The target was a DUF2642 domain-containing protein from Bacillales.

Target sequence: MISDEQLNEYRISGEKIRVVRDGLESNDIKGIVLAWDETQVMIRRPNRRVVKLDRNYIFQPFTEPRADVLS

Starting nanobody (VHH), numbered sequentially along the chain: QLQLVETGGGLVKPGGSLRLSCVVSGFSISNYDMAWVRQAPGKELEWVSTILSSTGFAYYEDSVRGRFTISTDNAKNTLYLQMSSLKPEDTAVYYCARVEYNEDGEASLAPPWGQGTQVTVSS

In silico complex, binder last:
């Protein structure tokens, strides 16, 4: 599970994040980190809509190669 | 039965401050994420800020970050918006709302709506 420190770095930088939810890239969520709690992360998508996502997903910089969820 | 009543608006000069209040009845704000939204004349509703019920963590629309602060007093079942460094662009009717999430986690603003409170920033 992503740490508070990493989430705060993403929130401060405002960089675009890829959220990998499963093995299908079409199911990724992309946006910026707004807020979080112990179990969930709030992401603002490019269309300005906000989505609450499971904190156990993989949150990575959009510019990094997409993580393999089978690990 | 559910009711949200916004107050605290008014006429203020640029750079001024206002504190908006939203008194809620019919549900406990401690159980729901709560939001402020606004509507300028002839414009669509614009989300302003949300506060999480789980942690009190708050987040803001870019143009108000650093100038507005959302907060709650759960004992009074009241949501607040402290506005400072007000600009003419902040002129709008301000509404509070309960946030709901669908099965995919997407946020939306739930009825009922109050009458709102008018904020006018003008020199």
């Amino acid at each position: 599970m992503i740490s508070d420190e990493q989430l705060n770095e993403y929130r401060i930088s405002g960089e675009k994040i890829r959220v990998v939810r499963d093995g299908l890239e079409s199911n990724d969520i992309k946006g910026i980190v707004l807020a979080w709690d112990e179990t969930q992360v709030m992401i603002r998508r490019p269309n300005r809509r906000v989505v609450k996502l499971d904190r156990n997903y993989i949150f990575q910089p959009f510019t990094e190669p997409r993580a393999d969820v089978l690990s | 039965q559910l009711q949200l009543v916004e107050t605290g608006g008014g006429l203020v000069k640029p750079g001024g401050s206002l504190r908006l209040s939203c008194v809620v009845s019919g549900f406990s704000i401690s159980n729901y994420d709560m939001a402020w939204v606004r509507q300028a004349p002839g414009k669509e509703l614009e989300w302003v800020s949300t506060i999480l019920s789980s942690t009190g963590f708050a987040y803001y629309e870019d143009s108000v970050r650093g100038r507005f602060t959302i907060s709650t007093d759960n004992a009074k079942n009241t949501l607040y918006l402290q506005m400072s460094s007000l600009k003419p662009e902040d002129t709008a009717v301000y509404y509070c709302a309960r946030v709901e999430y669908n099965e995919d986690g997407e946020a939306s603003l739930a009825p009922p709506w109050g009458q709102g409170t008018q904020v006018t920033v003008s020199s």

All structures and changes in binding described here were computed rather than measured.

## E106I

The E106I variant was predicted to bind less strongly than the starting design, which remained the template. Glu106, in the binder's CDR3, had formed a salt bridge with target Arg45. Isoleucine cannot pair with that charge, which may explain why the variant could not be placed reliably on the target.

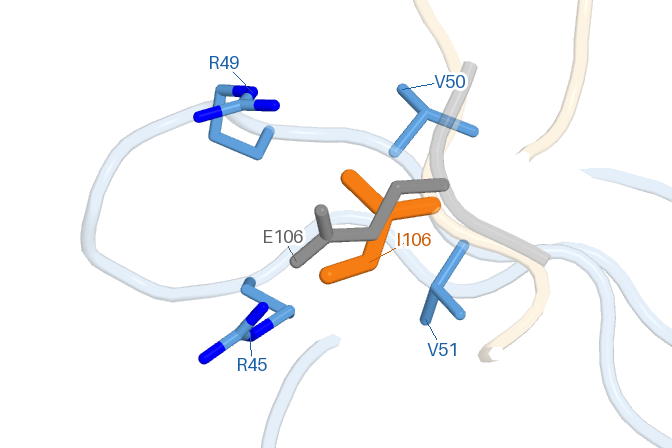
E106I, with the old side chain in gray, the new one in orange, and target Arg45, Arg49, Val50 and Val51 in blue. Dashes in these pictures mark polar contacts in a single prediction; the text counts only contacts that most of the models share.

## T55S

After T55S, the binder was expected to bind more tightly, and the variant became the template. Thr55 in CDR2 had rested against target Asp37, whereas serine only grazed target Trp36 and Asp37. Binder Ala107 also lost its packing against target Val50. These lighter contacts did not explain the gain.

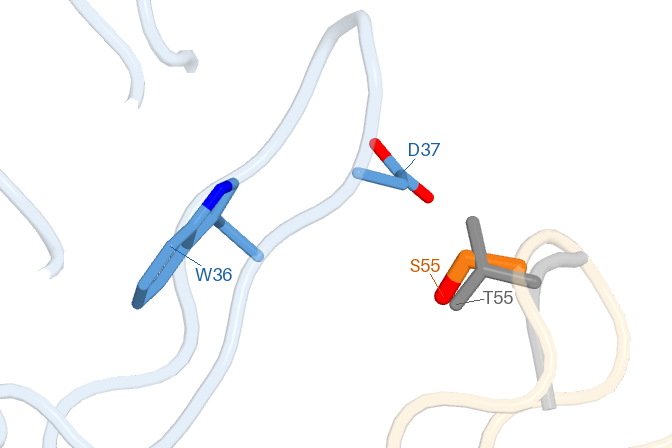
T55S beside target Trp36 and Asp37.

## S54G/F57M

S54G/F57M sent predicted binding sharply up, and both CDR2 changes were carried forward. Gly54 gave up the serine's hydrogen bond to target Asp37. Met57 kept the phenylalanine's contacts with target Ala35 and Trp36, but not with Arg11. Nearby, binder Leu52 gained packing against the same Ala35 and Trp36, and binder Ser55 formed a hydrogen bond to the Trp36 backbone. A flexible methionine in place of a rigid ring may have let the loop settle against this target strand, although neither change was tested alone.

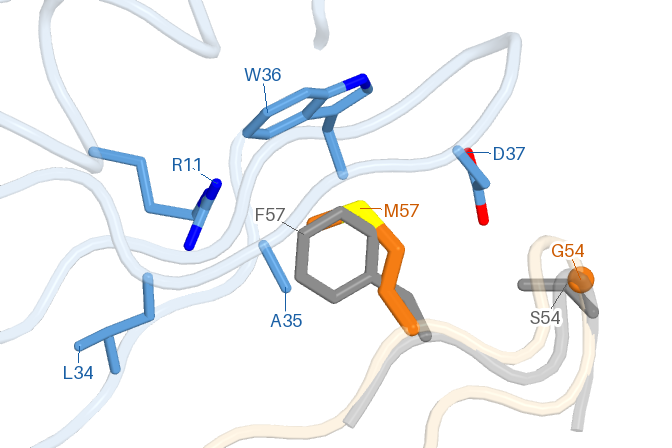
S54G/F57M with target Arg11, Leu34, Ala35, Trp36 and Asp37.

## E106T

With E106T introduced, the computed affinity fell far below the template's, and no dependable binding mode emerged. Threonine is polar but short and uncharged, so it could not reproduce the salt bridge to target Arg45. Polarity alone appeared insufficient here.

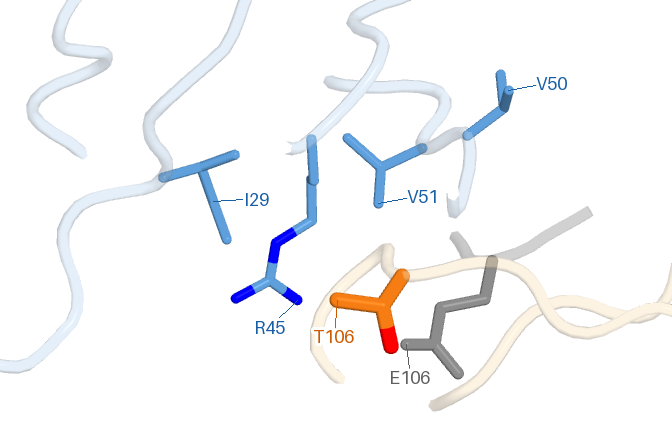
E106T near target Ile29, Arg45, Val50 and Val51.

## G105E

Modelled binding deteriorated greatly with G105E. This CDR3 residue kept its main-chain hydrogen bond to the backbone of target Lys52, but the binder shifted, and its Asp62 lost a salt bridge to target Arg48. Glycine may suit this close approach of two backbones because it has no side chain to accommodate.

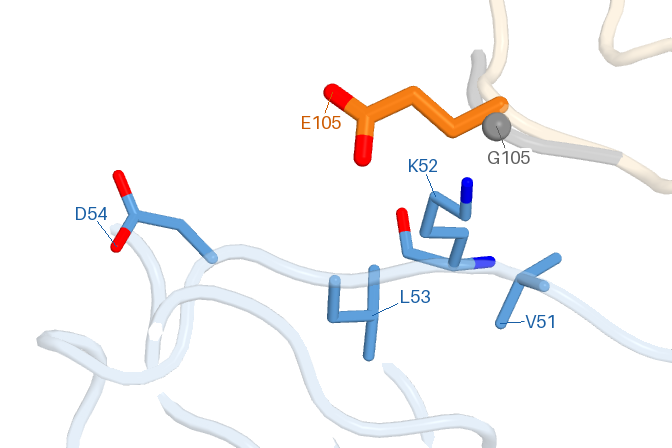
G105E alongside target Val51, Lys52, Leu53 and Asp54.

## Y59L

The Y59L variant was predicted to bind far less strongly than the template. Tyr59 in CDR2 had lain against target Leu34 and Val50, and with leucine the binder's placement became uncertain. This hydrophobic patch probably needed the reach and flat face of a ring.

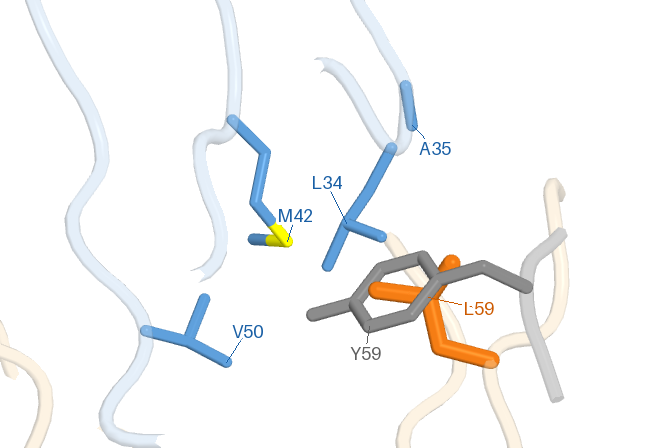
Y59L with target Leu34, Ala35, Met42 and Val50.

## Y59T/Y101V

After Y59T/Y101V, the binder was expected to bind much more loosely. In the template, Tyr59 had covered target Leu34 and Val50, while Tyr101 in CDR3 had met target Met42 and Lys52. No reliable complex was obtained. The short, branched replacements presumably left both patches poorly covered, but their effects could not be separated.

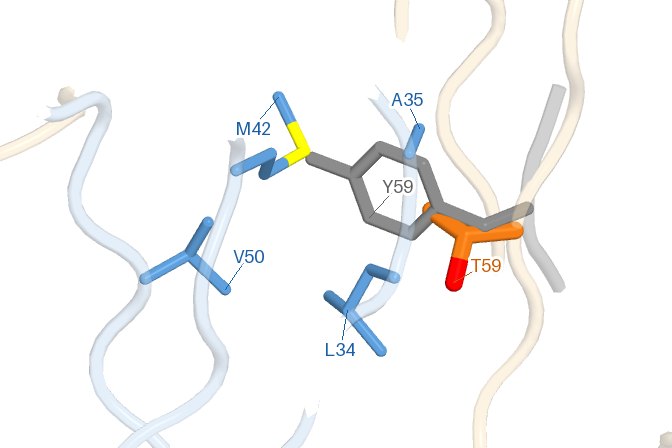
Y59T facing target Leu34, Ala35, Met42 and Val50.

## A107W

A107W brought predicted binding steeply down and left the binder without a well-defined position. Ala107 in CDR3 had formed a backbone-to-backbone hydrogen bond with target Val50. Such pairing holds the chains close together, and there may have been no room for an indole ring.

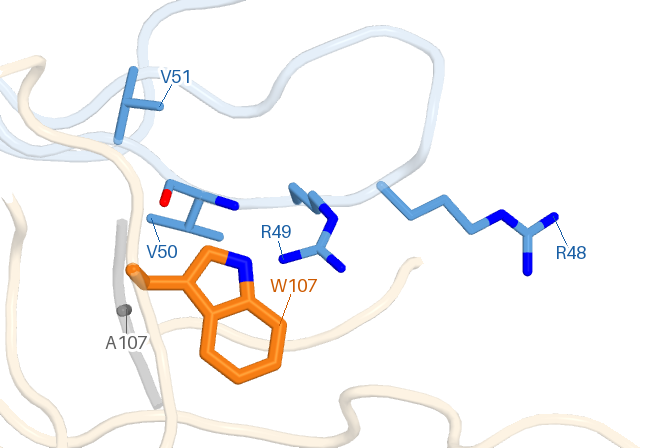
A107W near target Arg48, Arg49, Val50 and Val51.

## M57T

With M57T introduced, the computed affinity dropped heavily, and the geometry of the complex was uncertain. Binder Met57 had packed against target Ala35 and Trp36. Threonine, being shorter, branched and more polar, was probably unable to cover that nonpolar surface.

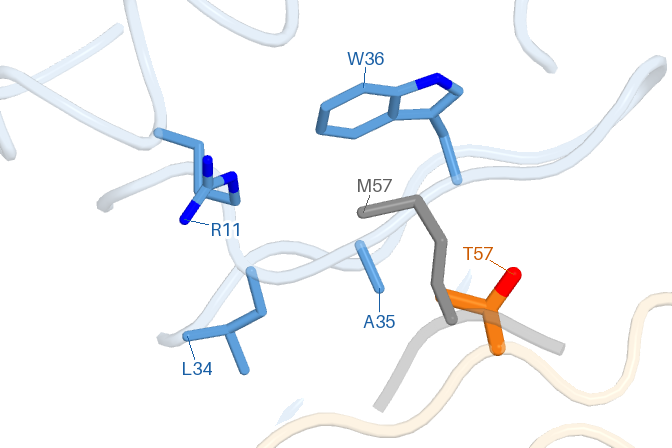
M57T beside target Arg11, Leu34, Ala35 and Trp36.

## Y101W/A110G

Modelled binding deteriorated with Y101W/A110G, both in CDR3. Trp101 retained the tyrosine's contacts with target Met42 and Lys52 and also reached target Val50, while binder position 110 made no consistent contact before or after. The contacts did not account for the loss, which could have come from either change.

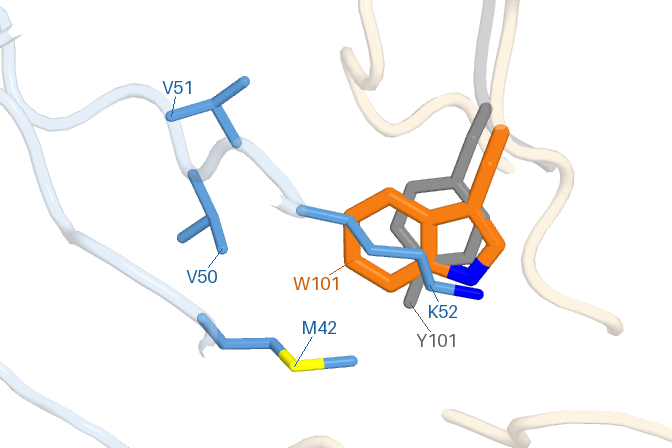
Y101W with target Met42, Val50, Val51 and Lys52.

## L52I/D104F

The L52I/D104F variant was predicted to bind much less strongly than the template. In CDR2, Ile52 kept the leucine's packing against target Trp36 and Met42 but lost Ala35. In CDR3, Asp104 had brushed target Val51, whereas Phe104 made only glancing contact with target Arg21. Poorer packing by the isoleucine, a poorly accommodated ring, or both may have been responsible.

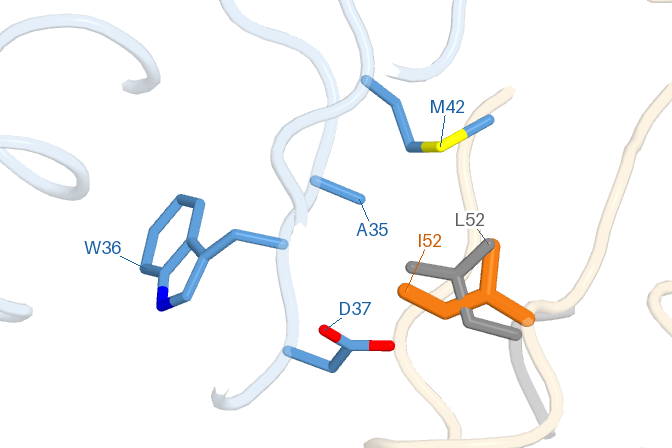
L52I beside target Ala35, Trp36, Asp37 and Met42.

## Y59F

After Y59F, the binder was expected to bind more loosely. Phenylalanine kept the contacts with target Leu34 and Val50 and added Ala35 and Met42, while binder framework residue Glu61 gained a salt bridge to target Arg48. The decline suggested a role for the tyrosine hydroxyl that these contacts did not reveal. It was milder than with leucine, consistent with the ring doing much of the work.

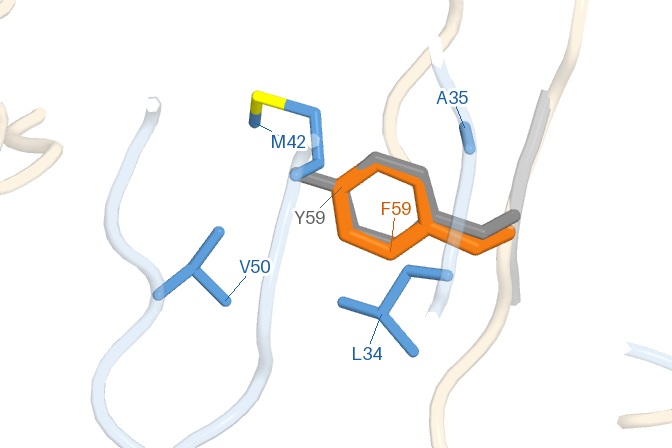
Y59F with target Leu34, Ala35, Met42 and Val50.

## M57V/E106K

M57V/E106K took predicted binding far below the template's, with no trustworthy placement of the binder. Valine shortened the side chain that had met target Ala35 and Trp36, and lysine put a positive charge where glutamate had paired with target Arg45. Both lost packing and charge repulsion were plausible causes.

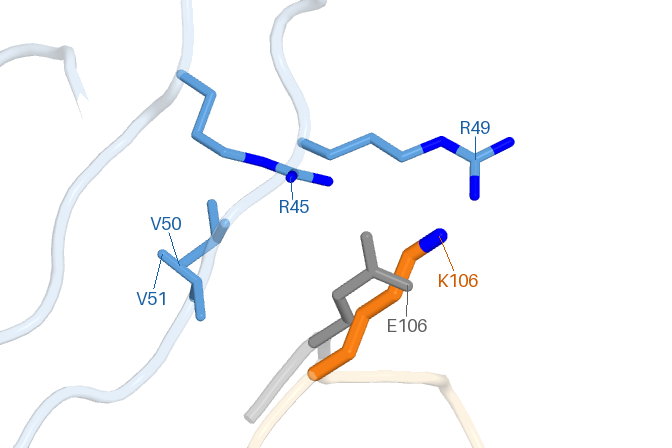
E106K, laid onto the template's pose, near target Arg45, Arg49, Val50 and Val51.

## M57I/A107L

With M57I/A107L introduced, the computed affinity fell sharply, and the complex could not be modelled with confidence. Isoleucine branches next to the backbone and may have fitted target Ala35 and Trp36 less well than methionine. Leucine may have crowded the backbone pairing of binder position 107 with target Val50. Neither effect was isolated.

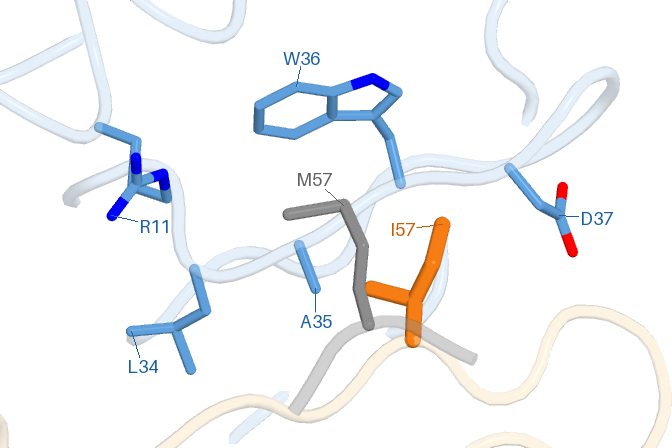
M57I with target Arg11, Leu34, Ala35, Trp36 and Asp37.

## M57L

Modelled binding weakened with M57L, although leucine still lay against target Ala35 and Trp36. The loss was smaller than with threonine. Hydrophobic character therefore seemed to supply part of what the site needed, with the longer, unbranched methionine perhaps following the surface more closely.

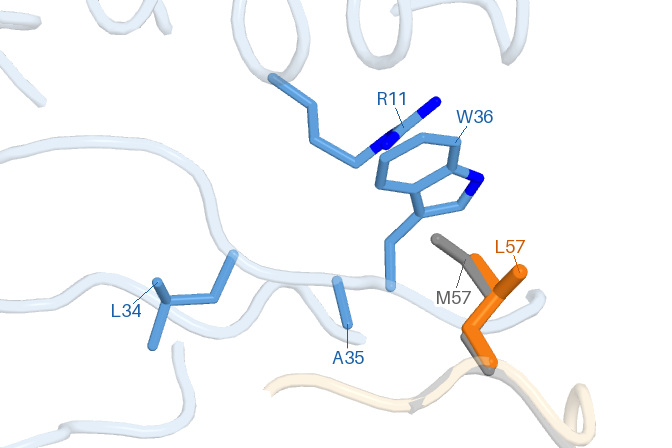
M57L beside target Arg11, Leu34, Ala35 and Trp36.

## Y101L

The Y101L variant was predicted to bind far more weakly than the template, and its orientation on the target was unresolved. Binder Tyr101 had rested against target Met42 and Lys52. An aromatic face suits both methionine and the long side chain of lysine, and leucine probably could not span them.

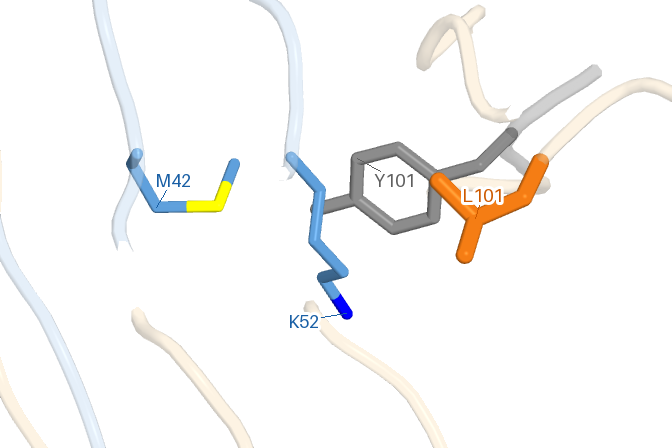
Y101L, laid onto the template's pose, with target Met42 and Lys52.

## G54S/E103P

After G54S/E103P, the binder was expected to bind more tightly, and this variant became the template. Restoring binder Ser54 recovered the hydrogen bond and packing with target Asp37, whose carboxylate is a good partner for a hydroxyl. Position 103 in CDR3 had no persistent target contact as either residue, although proline may have stiffened the loop. The gain could not be assigned to one change.

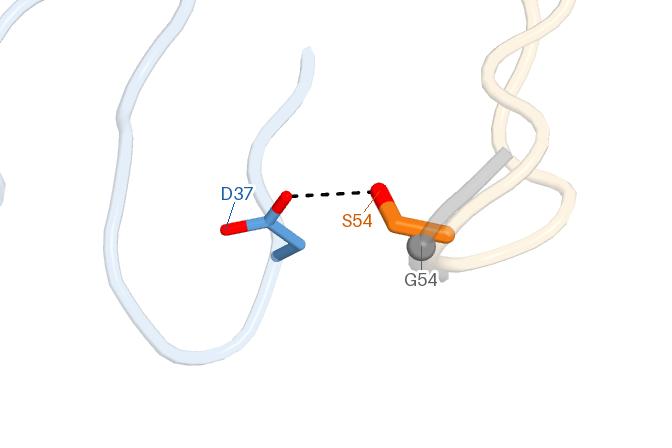
G54S beside target Asp37.

## S55G/E106R

S55G/E106R drove predicted binding far down from the new template and gave no reliable complex. Binder Ser55 had hydrogen-bonded to the backbone of target Trp36 and packed against Asp37, while binder Glu106 had formed salt bridges with target Arg45 and Arg49. Losing the serine side chain and placing an arginine among like charges could each have contributed.

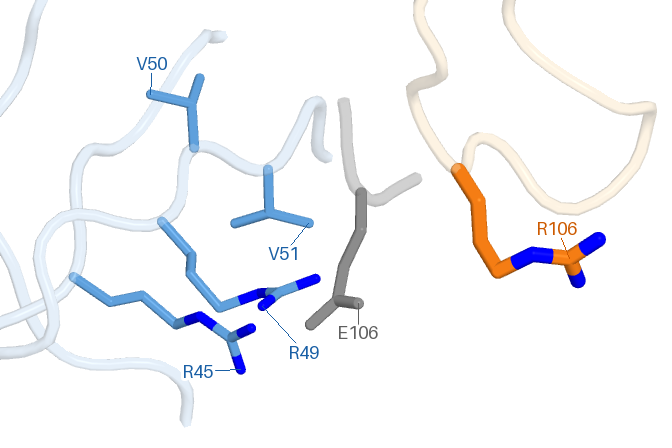
E106R, laid onto the template's pose, near target Arg45, Arg49, Val50 and Val51.

## Final design and target preferences

The best design was the G54S/E103P variant, which was predicted to bind far more strongly than the starting nanobody. With position 54 back to serine, it differed from the start by T55S/F57M/E103P.

Final sequence: QLQLVETGGGLVKPGGSLRLSCVVSGFSISNYDMAWVRQAPGKELEWVSTILSSSGMAYYEDSVRGRFTISTDNAKNTLYLQMSSLKPEDTAVYYCARVEYNPDGEASLAPPWGQGTQVTVSS

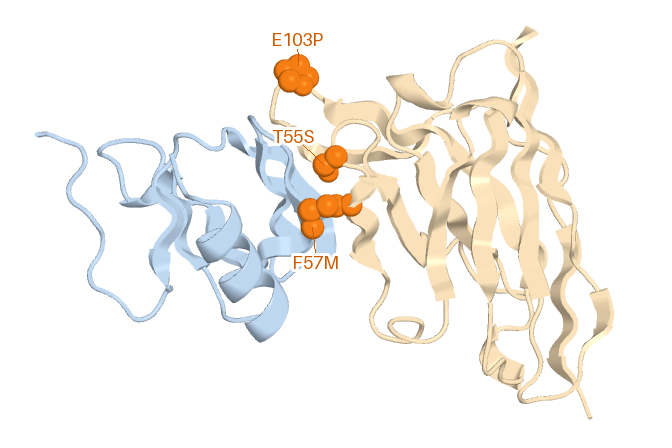
The final complex, with the target in pale blue, the binder in pale orange and the side chains that differ from the start as orange spheres.

The final interface was modelled with confidence and rested mainly on CDR2 and CDR3. In CDR2, the predictions favored hydrophobic side chains over the target's strands: Leu52 against target Ala35, Trp36 and Met42, a flexible Met57 against target Ala35 and Trp36, and Tyr59 against target Leu34, Ala35 and Val50. Beside these, small hydroxyl-bearing residues at binder positions 54 and 55 supplied hydrogen bonds to target Asp37 and the Trp36 backbone, respectively.

In CDR3, the predictions favored an aromatic Tyr101 against target Met42 and Lys52, the small Gly105 and Ala107 for backbone pairing with target Lys52 and Val50, and a negatively charged Glu106 facing target Arg45 and Arg49. Asp33 in CDR1 also formed a salt bridge with target Lys52, but was never varied.

The predictions disfavored neutral replacements for binder Glu106, larger side chains at 105 or 107, nonaromatic residues at 59 or 101, and branched residues at 57. Positive charge at 106 also fared poorly, though it was tested only alongside other changes. Additional contacts alone did not ensure better predicted binding.